Engineer: The target is a bacterial DUF7716 domain-containing protein, possibly just one domain of it, and the binder is an antibody Fv.

Target sequence: MNSANFKHKIYLIEDFIQLVKQKIERSEKYDPTFFYAIYTKEDSLFLGQKILISNTVSVSDDDSEIYPEDVIAHRFSYSCSDENIQDVIDLAIQQKPNATDGELVHALNHYLEKDNFLDLN

Starting Fv: VH: QVQLQQSGAELVKPGASVKLSCTPSGFPLTGRPMQWVKQRPEQGLEWIGRIVPRYGEIKYDPKFQGKATITADTSSNTAYLQLSSLTSEDTAVYYCASNKYPGYGGSFFYYWGQGTTVTVSS VL: DIEMTQSPSSLGVSVGEKVTMSCKSSQNLLDEQKGKNRLAWYQQKPGQSPKLLIYWASTRYSGVPDRFTGTGSGTDFTLTISSVKAEDLAVYYCQQGYKVRATFGAGTKLELK

In silico complex, binder last:
Amino acid sequence: MNSANFKHKIYLIEDFIQLVKQKIERSEKYDPTFFYAIYTKEDSLFLGQKILISNTVSVSDDDSEIYPEDVIAHRFSYSCSDENIQDVIDLAIQQKPNATDGELVHALNHYLEKDNFLDLN
Amino acid sequence: QVQLQQSGAELVKPGASVKLSCTPSGFPLTGRPMQWVKQRPEQGLEWIGRIVPRYGEIKYDPKFQGKATITADTSSNTAYLQLSSLTSEDTAVYYCASNKYPGYGGSFFYYWGQGTTVTVSS
Amino acid sequence: DIEMTQSPSSLGVSVGEKVTMSCKSSQNLLDEQKGKNRLAWYQQKPGQSPKLLIYWASTRYSGVPDRFTGTGSGTDFTLTISSVKAEDLAVYYCQQGYKVRATFGAGTKLELK
């Protein structure tokens, strides 16, 4: 993808992970239109889960958080940032190039829970 | 396992400036907001502001506008709090704090640095 | 600004007593999308950094003993220590996380009688 048309869509988490592995959901140059966040309806991540990819949270003039309209409309909640999933998946694939989608989801949950990276070896 | 390592104590004169640092271990600075909190001796906690380094967003409590400057250097994985035109009212312990959950709005302060004591002596 | 009012400012207690302290906010802290209240409690022992005890009004942080219980909703919140231990002697702060600009209560100091 050479534009930010991947946003405002619901994915199965494993399908979005394929985009992340291929790095096609991010720009090589600084381009804020590629910034995104991951939204879920559950407290943890799992295979087959539907996730919403949308814009980042913004802040109003009165210091309130403003969630994207599609997030509100579909009643999703914030899960993690683009950088979080990008860093976790990149490191996991570097450790284990043939990591399964299950292992990748587990690594991401570990990072979000423990604030460190899972060793897949 | 997560630690926020803060710079050492500062003894400074009125009118000077000081720059405090906070370096997380176990995660990149860009992964979540970094907050700053002031506590004067035997007093409560005052939120100074926060930075969201990934998006370059900074917010201050109005009380600290012009007093505090929050920056981040992602290459050194370090956030900074600069205090200018120091007076005795700036004598305090300054904490950095971050969220555990990597949310943009980050509501709660899960991790706290050890604090940096700034003493402004006349 | 969301004002946070804690009471009492201090409490004298004996080891083993039940302790209750109050935190009131000037506005409703319910996050309607999450269905949870954006309130936290912190413990600060002398010479130490604050430590998170309770978040989302009633969820204990990892490693926090069962004797600490957070309750309440909307604008009225309570921290209860069911049987005080000597190690619980500290200042307890509530904090609203509803706005980006966080505000803290003035604290409740727990002291031995």
């Amino acid at each position: 993808m050479n534009s930010a048309n991947f946003k405002h869509k619901i994915y199965l988490i494993e399908d979005f992970i394929q985009l992340v592995k291929q790095k096609i959901e991010r720009s090589e140059k600084y381009d804020p239109t590629f910034f995104y966040a991951i939204y879920t309806k559950e407290d943890s991540l799992f295979l087959g889960q539907k996730i919403l990819i949308s814009n980042t949270v913004s802040v109003s003039d009165d210091d309130s958080e403003i969630y994207p309209e599609d997030v509100i409309a579909h009643r999703f909640s914030y899960s993690c940032s683009d950088e979080n999933i990008q860093d976790v998946i990149d490191l996991a694939i570097q450790q284990k190039p043939n990591a399964t989608d299950g292992e990748l989801v587990h690594a991401l949950n570990h990072y979000l829970e423990k604030d460190n990276f899972l060793d897949l070896n | 396992q997560v630690q926020l390592q803060q710079s050492g104590a500062e003894l400074v004169k009125p009118g000077a400036s000081v720059k405090l640092s906070c370096t997380p271990s176990g995660f990149p600075l860009t992964g979540r907001p970094m907050q700053w909190v002031k506590q004067r001796p035997e007093q409560g906690l005052e939120w100074i502001g926060r930075i969201v380094p990934r998006y370059g967003e900074i917010k201050y409590d109005p009380k600290f506008q012009g007093k505090a400057t929050i920056t981040a250097d992602t290459s050194s994985n370090t956030a900074y709090l600069q205090l200018s035109s120091l007076t005795s009212e700036d004598t305090a312990v300054y904490y950095c704090a971050s969220n555990k959950y990597p949310g943009y709005g980050g509501s709660f302060f899960y991790y706290w640095g050890q604090g940096t004591t700034v003493t402004v002596s006349s | 600004d969301i004002e946070m009012t804690q009471s009492p400012s201090s409490l004298g207690v004996s080891v083993g007593e039940k302790v209750t302290m109050s935190c009131k906010s000037s506005q409703n802290l319910l996050d309607e999308q999450k269905g949870k209240n954006r309130l936290a409690w912190y413990q600060q022992k002398p010479g130490q950094s604050p430590k998170l005890l309770i978040y989302w009004a009633s969820t204990r942080y990892s490693g926090v003993p069962d004797r600490f219980t957070g309750t309440g909703s909307g604008t009225d919140f309570t921290l209860t220590i069911s049987s005080v231990k000597a190690e619980d002697l500290a200042v307890y702060y509530c904090q609203q996380g509803y706005k980006v600009r966080a505000t803290f209560g003035a604290g409740t100091k727990l002291e031995l009688k």

What is the site like?

Analyst: It is acidic, with aromatic and aliphatic side chains among the charges. Numbering sequentially along each chain, the starting Fv pairs lysines and arginines with target Asp62, Asp63, Glu65, Asp82, Glu83 and Asp115. Every structure and binding effect here is inferred by computation, not observed. Each mutant is built on and compared with the best design so far, the incumbent.

Engineer: Binding after VH p.Lys100Asn with VH p.Tyr101Arg: up, down or flat?

Analyst: Flat, by prediction, so the starting design stays. Lys100 hydrogen-bonds to the backbone of target Glu113, whereas the shorter asparagine only grazes target Leu112 and Asp115. Neither residue at VH 101 makes a steady contact. That backbone bond seems dispensable.

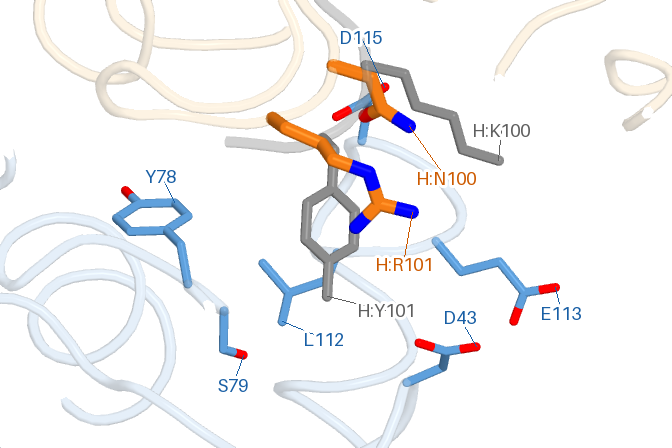
VH p.Lys100Asn and p.Tyr101Arg near target Leu112, Glu113 and Asp115, with old side chains gray, new ones orange and target residues blue. Throughout, dashed lines are the polar contacts of just the one model drawn; the text follows the consensus of the predictions, so the two can differ.

Engineer: Would ordering VH p.Lys59Arg give me a better binder than I have now?

Analyst: Yes, a better predicted binder, and it becomes the incumbent. In CDR-H2, lysine forms a salt bridge with target Asp63. Arginine keeps it, rests against target Val59 and hydrogen-bonds to the backbone of target Val59 and Ser60. Its broad guanidinium group can serve several acceptors at once, which probably explains the gain.

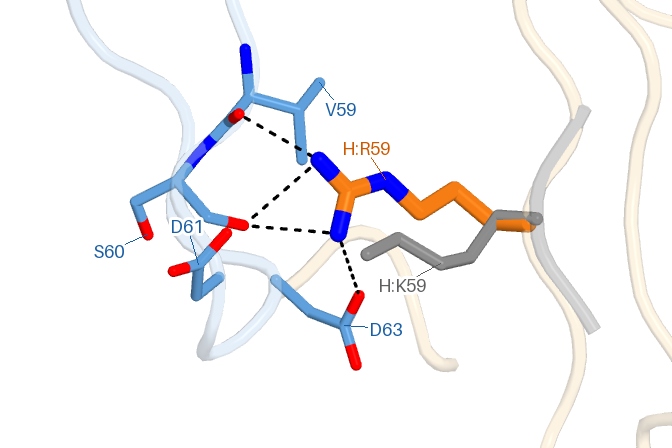
VH p.Lys59Arg with target Val59, Ser60 and Asp63.

Engineer: Where does VH p.Gly26Leu stand against the incumbent?

Analyst: Level in predicted binding, so it is not kept. This CDR-H1 glycine skims target Asp115 and Asn116. Leucine leans on Asn116, but a polar neighbour presumably offers a greasy side chain little.

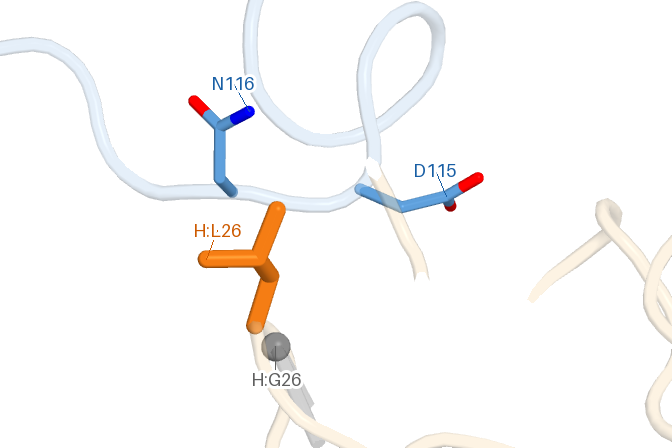
VH p.Gly26Leu beside target Asp115 and Asn116.

Engineer: What is the effect of VH p.Gly31Thr with VL p.Lys99Arg?

Analyst: Negative, and strongly so in the prediction; both are dropped. Thr31 presses against target Glu83, which glycine hardly reaches. In CDR-L3, arginine retains contact with target Asp63 and Ser64 but loses lysine's salt bridge and backbone hydrogen bond to target Asp62. That loss is a plausible cause, though the threonine may share the blame.

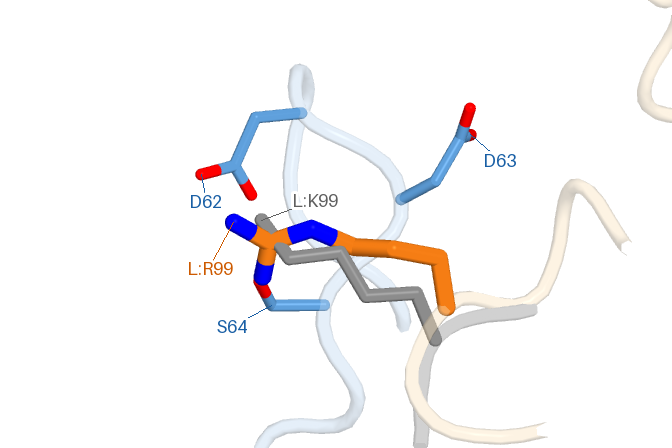
VL p.Lys99Arg with target Asp62, Asp63 and Ser64.

Engineer: Rate VH p.Gly26Lys as positive, negative or null for affinity.

Analyst: Null, most likely, as computed, and the incumbent stands. Like glycine, lysine only brushes target Asp115 and Asn116. No salt bridge forms, so merely placing a charge near an acid seems insufficient.

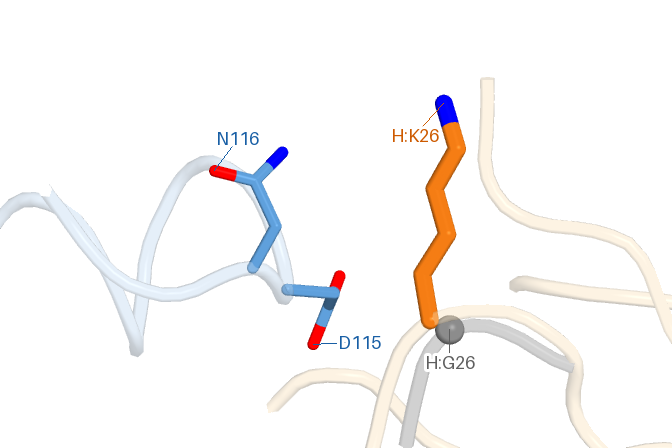
VH p.Gly26Lys near target Asp115 and Asn116.

Engineer: Should VH p.Pro102Gly with VH p.Gly105Pro be avoided?

Analyst: No, the pair boosts predicted binding and is carried forward. Within CDR-H3, position 102 gives up proline's contacts with target Asn84 and Leu112. Position 105 trades a backbone hydrogen bond to target Glu65 for a ring nestled against target Val57, Glu65, Tyr67 and Tyr78. Moving the rigid residue may reshape the loop to fit, but neither substitution is isolated.

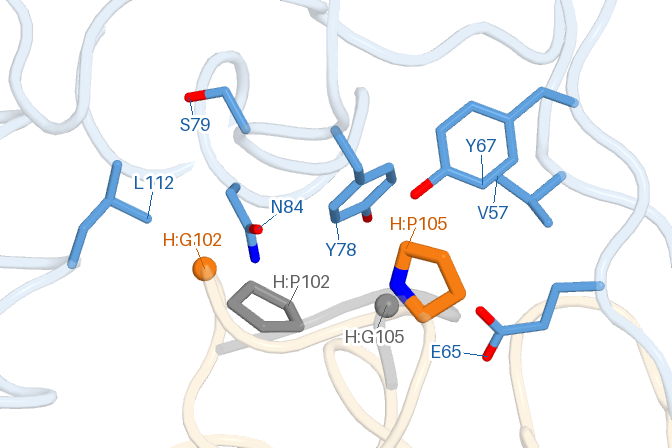
VH p.Pro102Gly and p.Gly105Pro among target Val57, Glu65, Tyr67, Tyr78, Asn84 and Leu112.

Engineer: Up, down or flat for binding after VH p.Tyr101Lys?

Analyst: Flat in the prediction, so tyrosine stays. In the altered loop, VH Tyr101 now lies against target Asn84, Tyr111 and Leu112, hydrogen-bonding to that target tyrosine. Lysine exchanges all this for a hydrogen bond to the backbone of target Ser79, while VH Tyr104 picks up target Tyr67. The changes may offset each other.

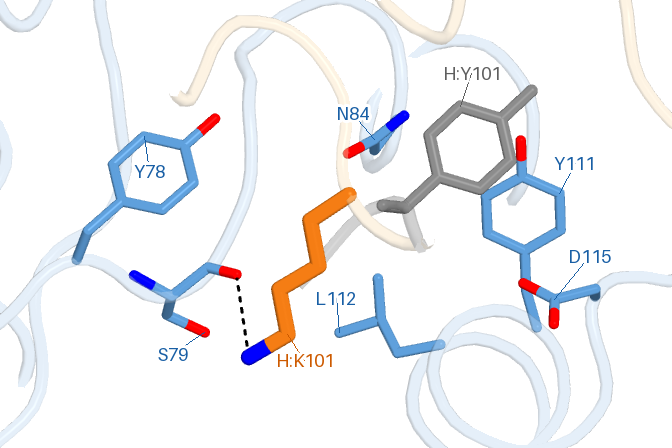
VH p.Tyr101Lys with target Ser79, Asn84, Tyr111 and Leu112.

Engineer: Would I get a better binder by ordering VH p.Tyr101Phe with VL p.Arg101Lys?

Analyst: No, an equivalent one is expected, and neither is kept. Lacking the hydroxyl, phenylalanine loses the hydrogen bond to target Tyr111, but still touches it and Leu112, and its backbone bonds to target Asp115. The VL lysine stays against target Asp63 without arginine's salt bridge. Neither lost interaction looks essential in this combination.

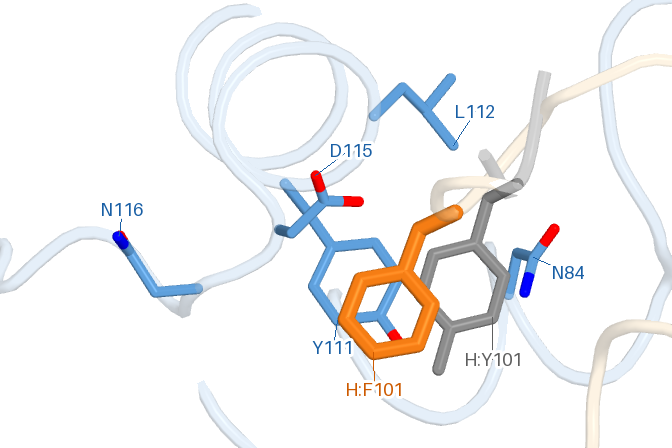
VH p.Tyr101Phe with target Tyr111, Leu112 and Asp115.

Engineer: Where does VH p.Tyr101His stand relative to the incumbent?

Analyst: Level, as modelled, and it is set aside. Of tyrosine's partners, the smaller ring keeps only target Leu112. Lysine and histidine both do about as well as tyrosine, suggesting that its contacts contribute little.

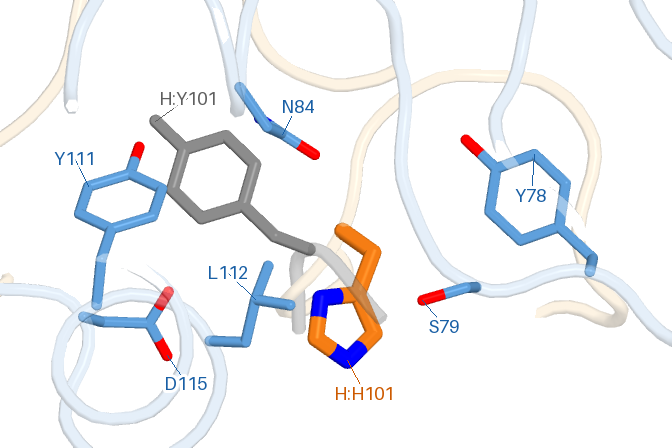
VH p.Tyr101His near target Asn84, Tyr111 and Leu112.

Engineer: A verdict on the effect of VL p.Gln33Leu on binding?

Analyst: Positive, by prediction, making this the incumbent. The CDR-L1 glutamine touches target Tyr67 and hydrogen-bonds to the backbone of target Val71 and Phe76. Leucine forfeits those bonds and settles against target Tyr67 and Arg75. An aromatic ring and an arginine's aliphatic stem can shelter a nonpolar group, so burial plausibly outweighs the lost bonds.

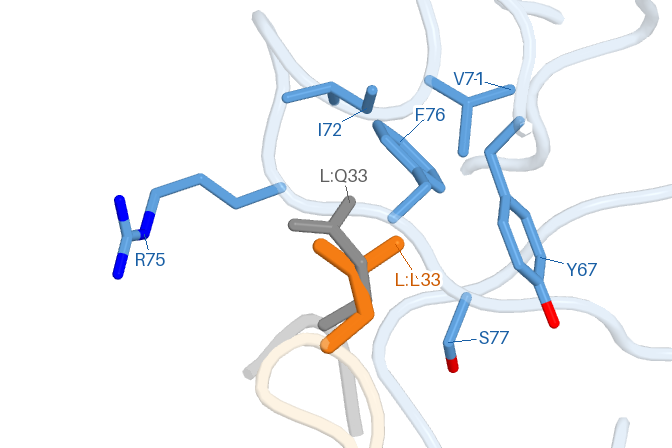
VL p.Gln33Leu with target Tyr67, Val71, Arg75 and Phe76.

Engineer: Rate VH p.Arg54Tyr with VH p.Arg59Lys for affinity: positive, negative or null?

Analyst: Negative, most likely, in computed affinity, so both arginines stay. Tyr54 preserves contact with target Phe35 but cannot make arginine's salt bridge to target Asp82. Lys59 still pairs with target Asp63 but loses the hydrogen bond to the target's Val59 backbone. It also reverses an earlier gain, so the tyrosine cannot be singled out.

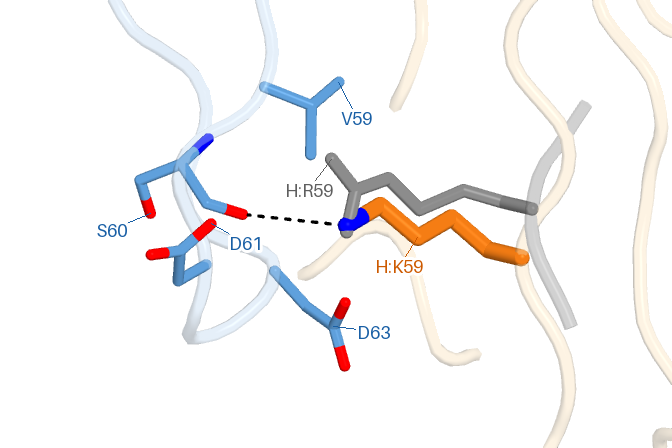
VH p.Arg59Lys with target Val59, Ser60 and Asp63.

Engineer: Should I avoid VH p.Gly106Arg with VL p.Arg101Trp?

Analyst: Yes, predicted binding drops sharply, and both are discarded. Beforehand, VH Gly106 has no steady contact and VL Arg101 sits against target Asp63. The mutant cannot be placed reliably on the target, so there are no new contacts to interpret. Either larger side chain might crowd the interface, but that is conjecture.

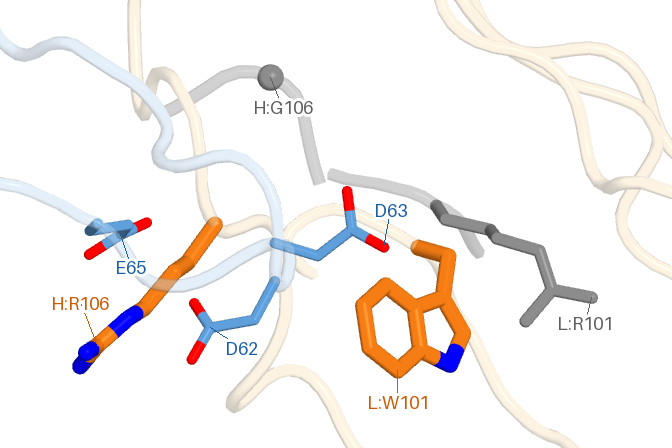
VH p.Gly106Arg and VL p.Arg101Trp with target Asp62, Asp63 and Glu65.

Engineer: Binding after VH p.Gly103His: up, down or flat?

Analyst: Flat, as computed, so glycine remains. It has no consistent partner, and histidine only skims target Tyr78 and Ser79. The loop seems to have room for a ring here without putting it to use.

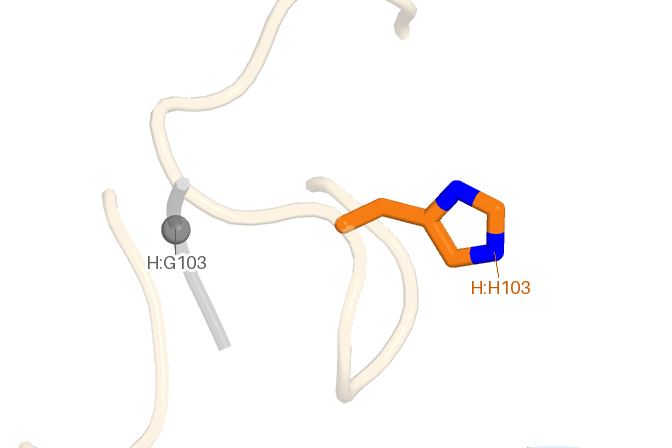
VH p.Gly103His with the old binder laid onto the new pose and no target residue close enough to draw.

Engineer: Would ordering VH p.Pro105Phe with VH p.Gly106Thr get me a better binder?

Analyst: No, a worse one is predicted, so the incumbent holds. Phenylalanine meets target Tyr78 as proline does, and threonine adds only a glancing contact with target Glu65, while VH Tyr104 loses its packing against Tyr78. Proline restricts a backbone and glycine permits unusual turns, so replacing either could disturb the loop.

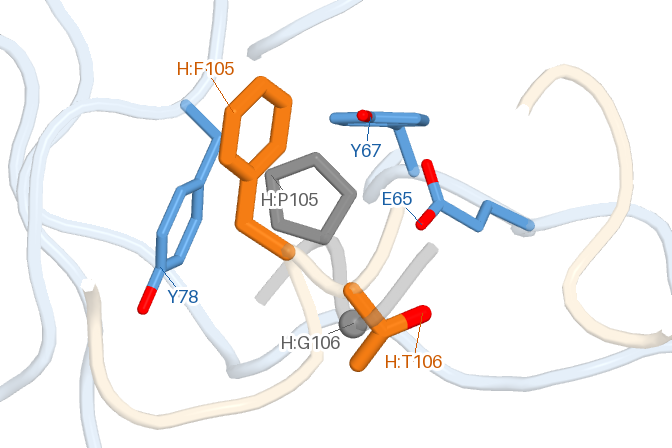
VH p.Pro105Phe and p.Gly106Thr with target Glu65, Tyr67 and Tyr78.

Engineer: Where does VH p.Thr30Tyr with VH p.Tyr101Lys stand against the incumbent?

Analyst: Ahead in predicted binding, and both are carried forward. VH position 30 loses its hydrogen bond to target Glu83, with tyrosine just brushing that residue and the target's own Tyr30. VH Lys101 gives up target Leu112 and grazes target Asn84. These contacts do not explain the gain, though VH Arg54 adding a salt bridge to Glu83 might. The lysine alone is neutral on an earlier incumbent, which hints at the tyrosine or the combination without settling it.

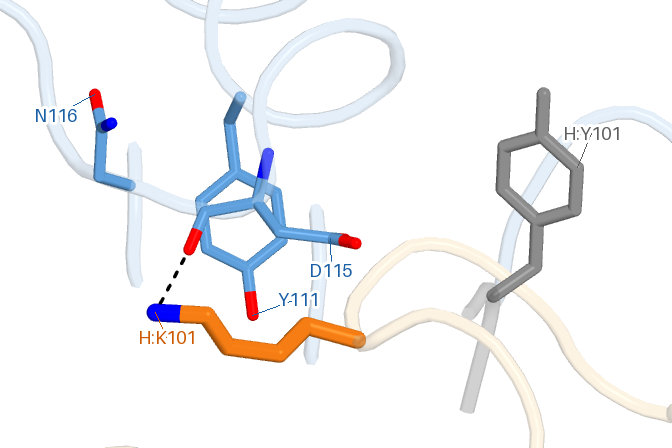
VH p.Tyr101Lys near target Tyr111, Asp115 and Asn116, with the old binder laid onto the new pose.

Engineer: What does VH p.Gly103Ala do to binding?

Analyst: Neutral, in the prediction, and it is not kept. Glycine faintly touches target Tyr78, and alanine has no steady contact. Its neighbours trade interactions: VH Tyr104 gains packing against target Glu65 and Tyr78, while VH Pro105 loses target Val57 and Glu65. As with histidine, the loop appears to accommodate a side chain without benefit.

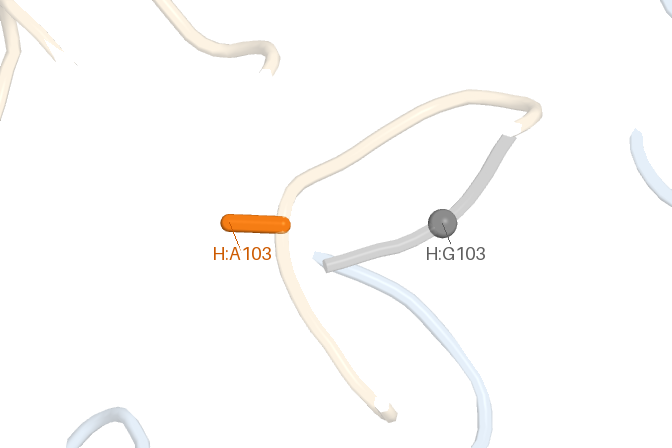
VH p.Gly103Ala with the old binder laid onto the new pose and no target residue near enough to show.

Engineer: Positive, negative or null for affinity: VH p.Arg54Tyr with VL p.Arg101Ile?

Analyst: Negative, most likely, with a large predicted loss, so neither is kept. Tyr54 touches target Phe35 and hydrogen-bonds to target Asp82, but arginine's salt bridges to Asp82 and Glu83 disappear. Isoleucine still contacts target Asp63, now without a complementary charge. Each removes a positive charge facing acids, and either could be responsible.

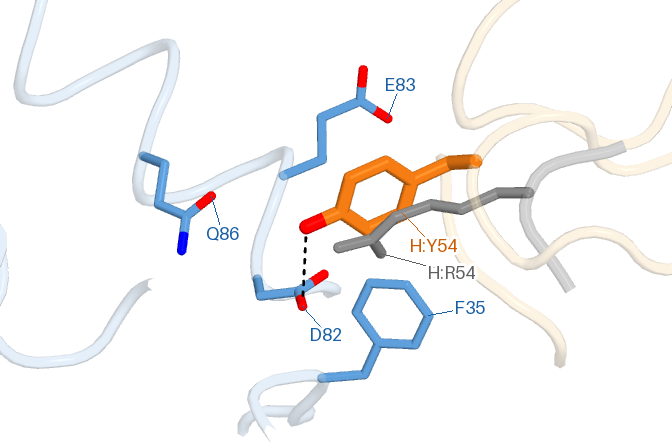
VH p.Arg54Tyr with target Phe35, Asp82 and Glu83.

Engineer: Which design is best overall?

Analyst: The one carrying VH p.Thr30Tyr, p.Lys59Arg, p.Tyr101Lys, p.Pro102Gly and p.Gly105Pro, plus VL p.Gln33Leu. It is predicted to bind far better than the start, with a confidently modelled interface.

Final Fv: VH: QVQLQQSGAELVKPGASVKLSCTPSGFPLYGRPMQWVKQRPEQGLEWIGRIVPRYGEIRYDPKFQGKATITADTSSNTAYLQLSSLTSEDTAVYYCASNKKGGYPGSFFYYWGQGTTVTVSS VL: DIEMTQSPSSLGVSVGEKVTMSCKSSQNLLDELKGKNRLAWYQQKPGQSPKLLIYWASTRYSGVPDRFTGTGSGTDFTLTISSVKAEDLAVYYCQQGYKVRATFGAGTKLELK

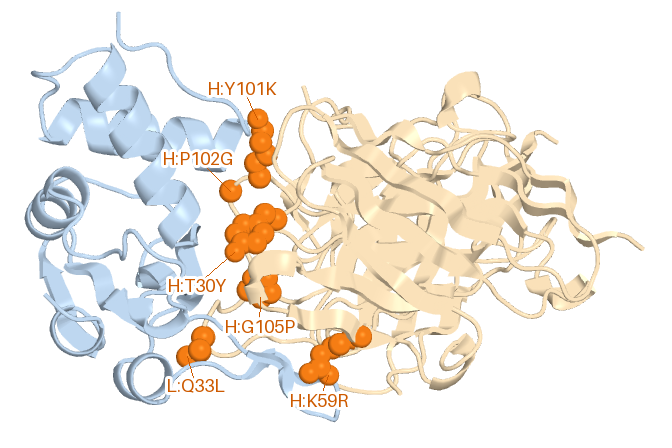
The final complex, with the target pale blue, the binder pale orange and side chains that differ from the start as orange spheres.

Engineer: What does this target want from a binder?

Analyst: The predictions favor positive side chains that actually reach its acids: VH Arg54 at target Asp82 and Glu83, VH Arg59 at Asp63 and the nearby backbone, VL Lys99 at Asp62, VL Arg38 at Glu65 and VL Lys36 at Asp43. Of these, only Arg59 is supported by a single substitution.

They also favor compact nonpolar contacts, with VL Leu33 against target Tyr67, Ile72, Arg75 and Ser77, and VH Pro105, accompanied by Gly102, against target Val57, Glu65 and Tyr78. VH Tyr55 on target Phe35, VH Tyr111 on target Asp115 and VL Val100 on target Val59 and Asp63 also contribute contacts, though none is varied. VH 26, 101 and 103 tolerate several side chains, with no predicted gain from changing any alone.

The things to avoid all come from paired substitutions, so they are less certain: tyrosine at VH 54, large hydrophobic residues at VL 101, arginine at VL 99 together with threonine at VH 31, and bulkier replacements for VH Pro105 and Gly106.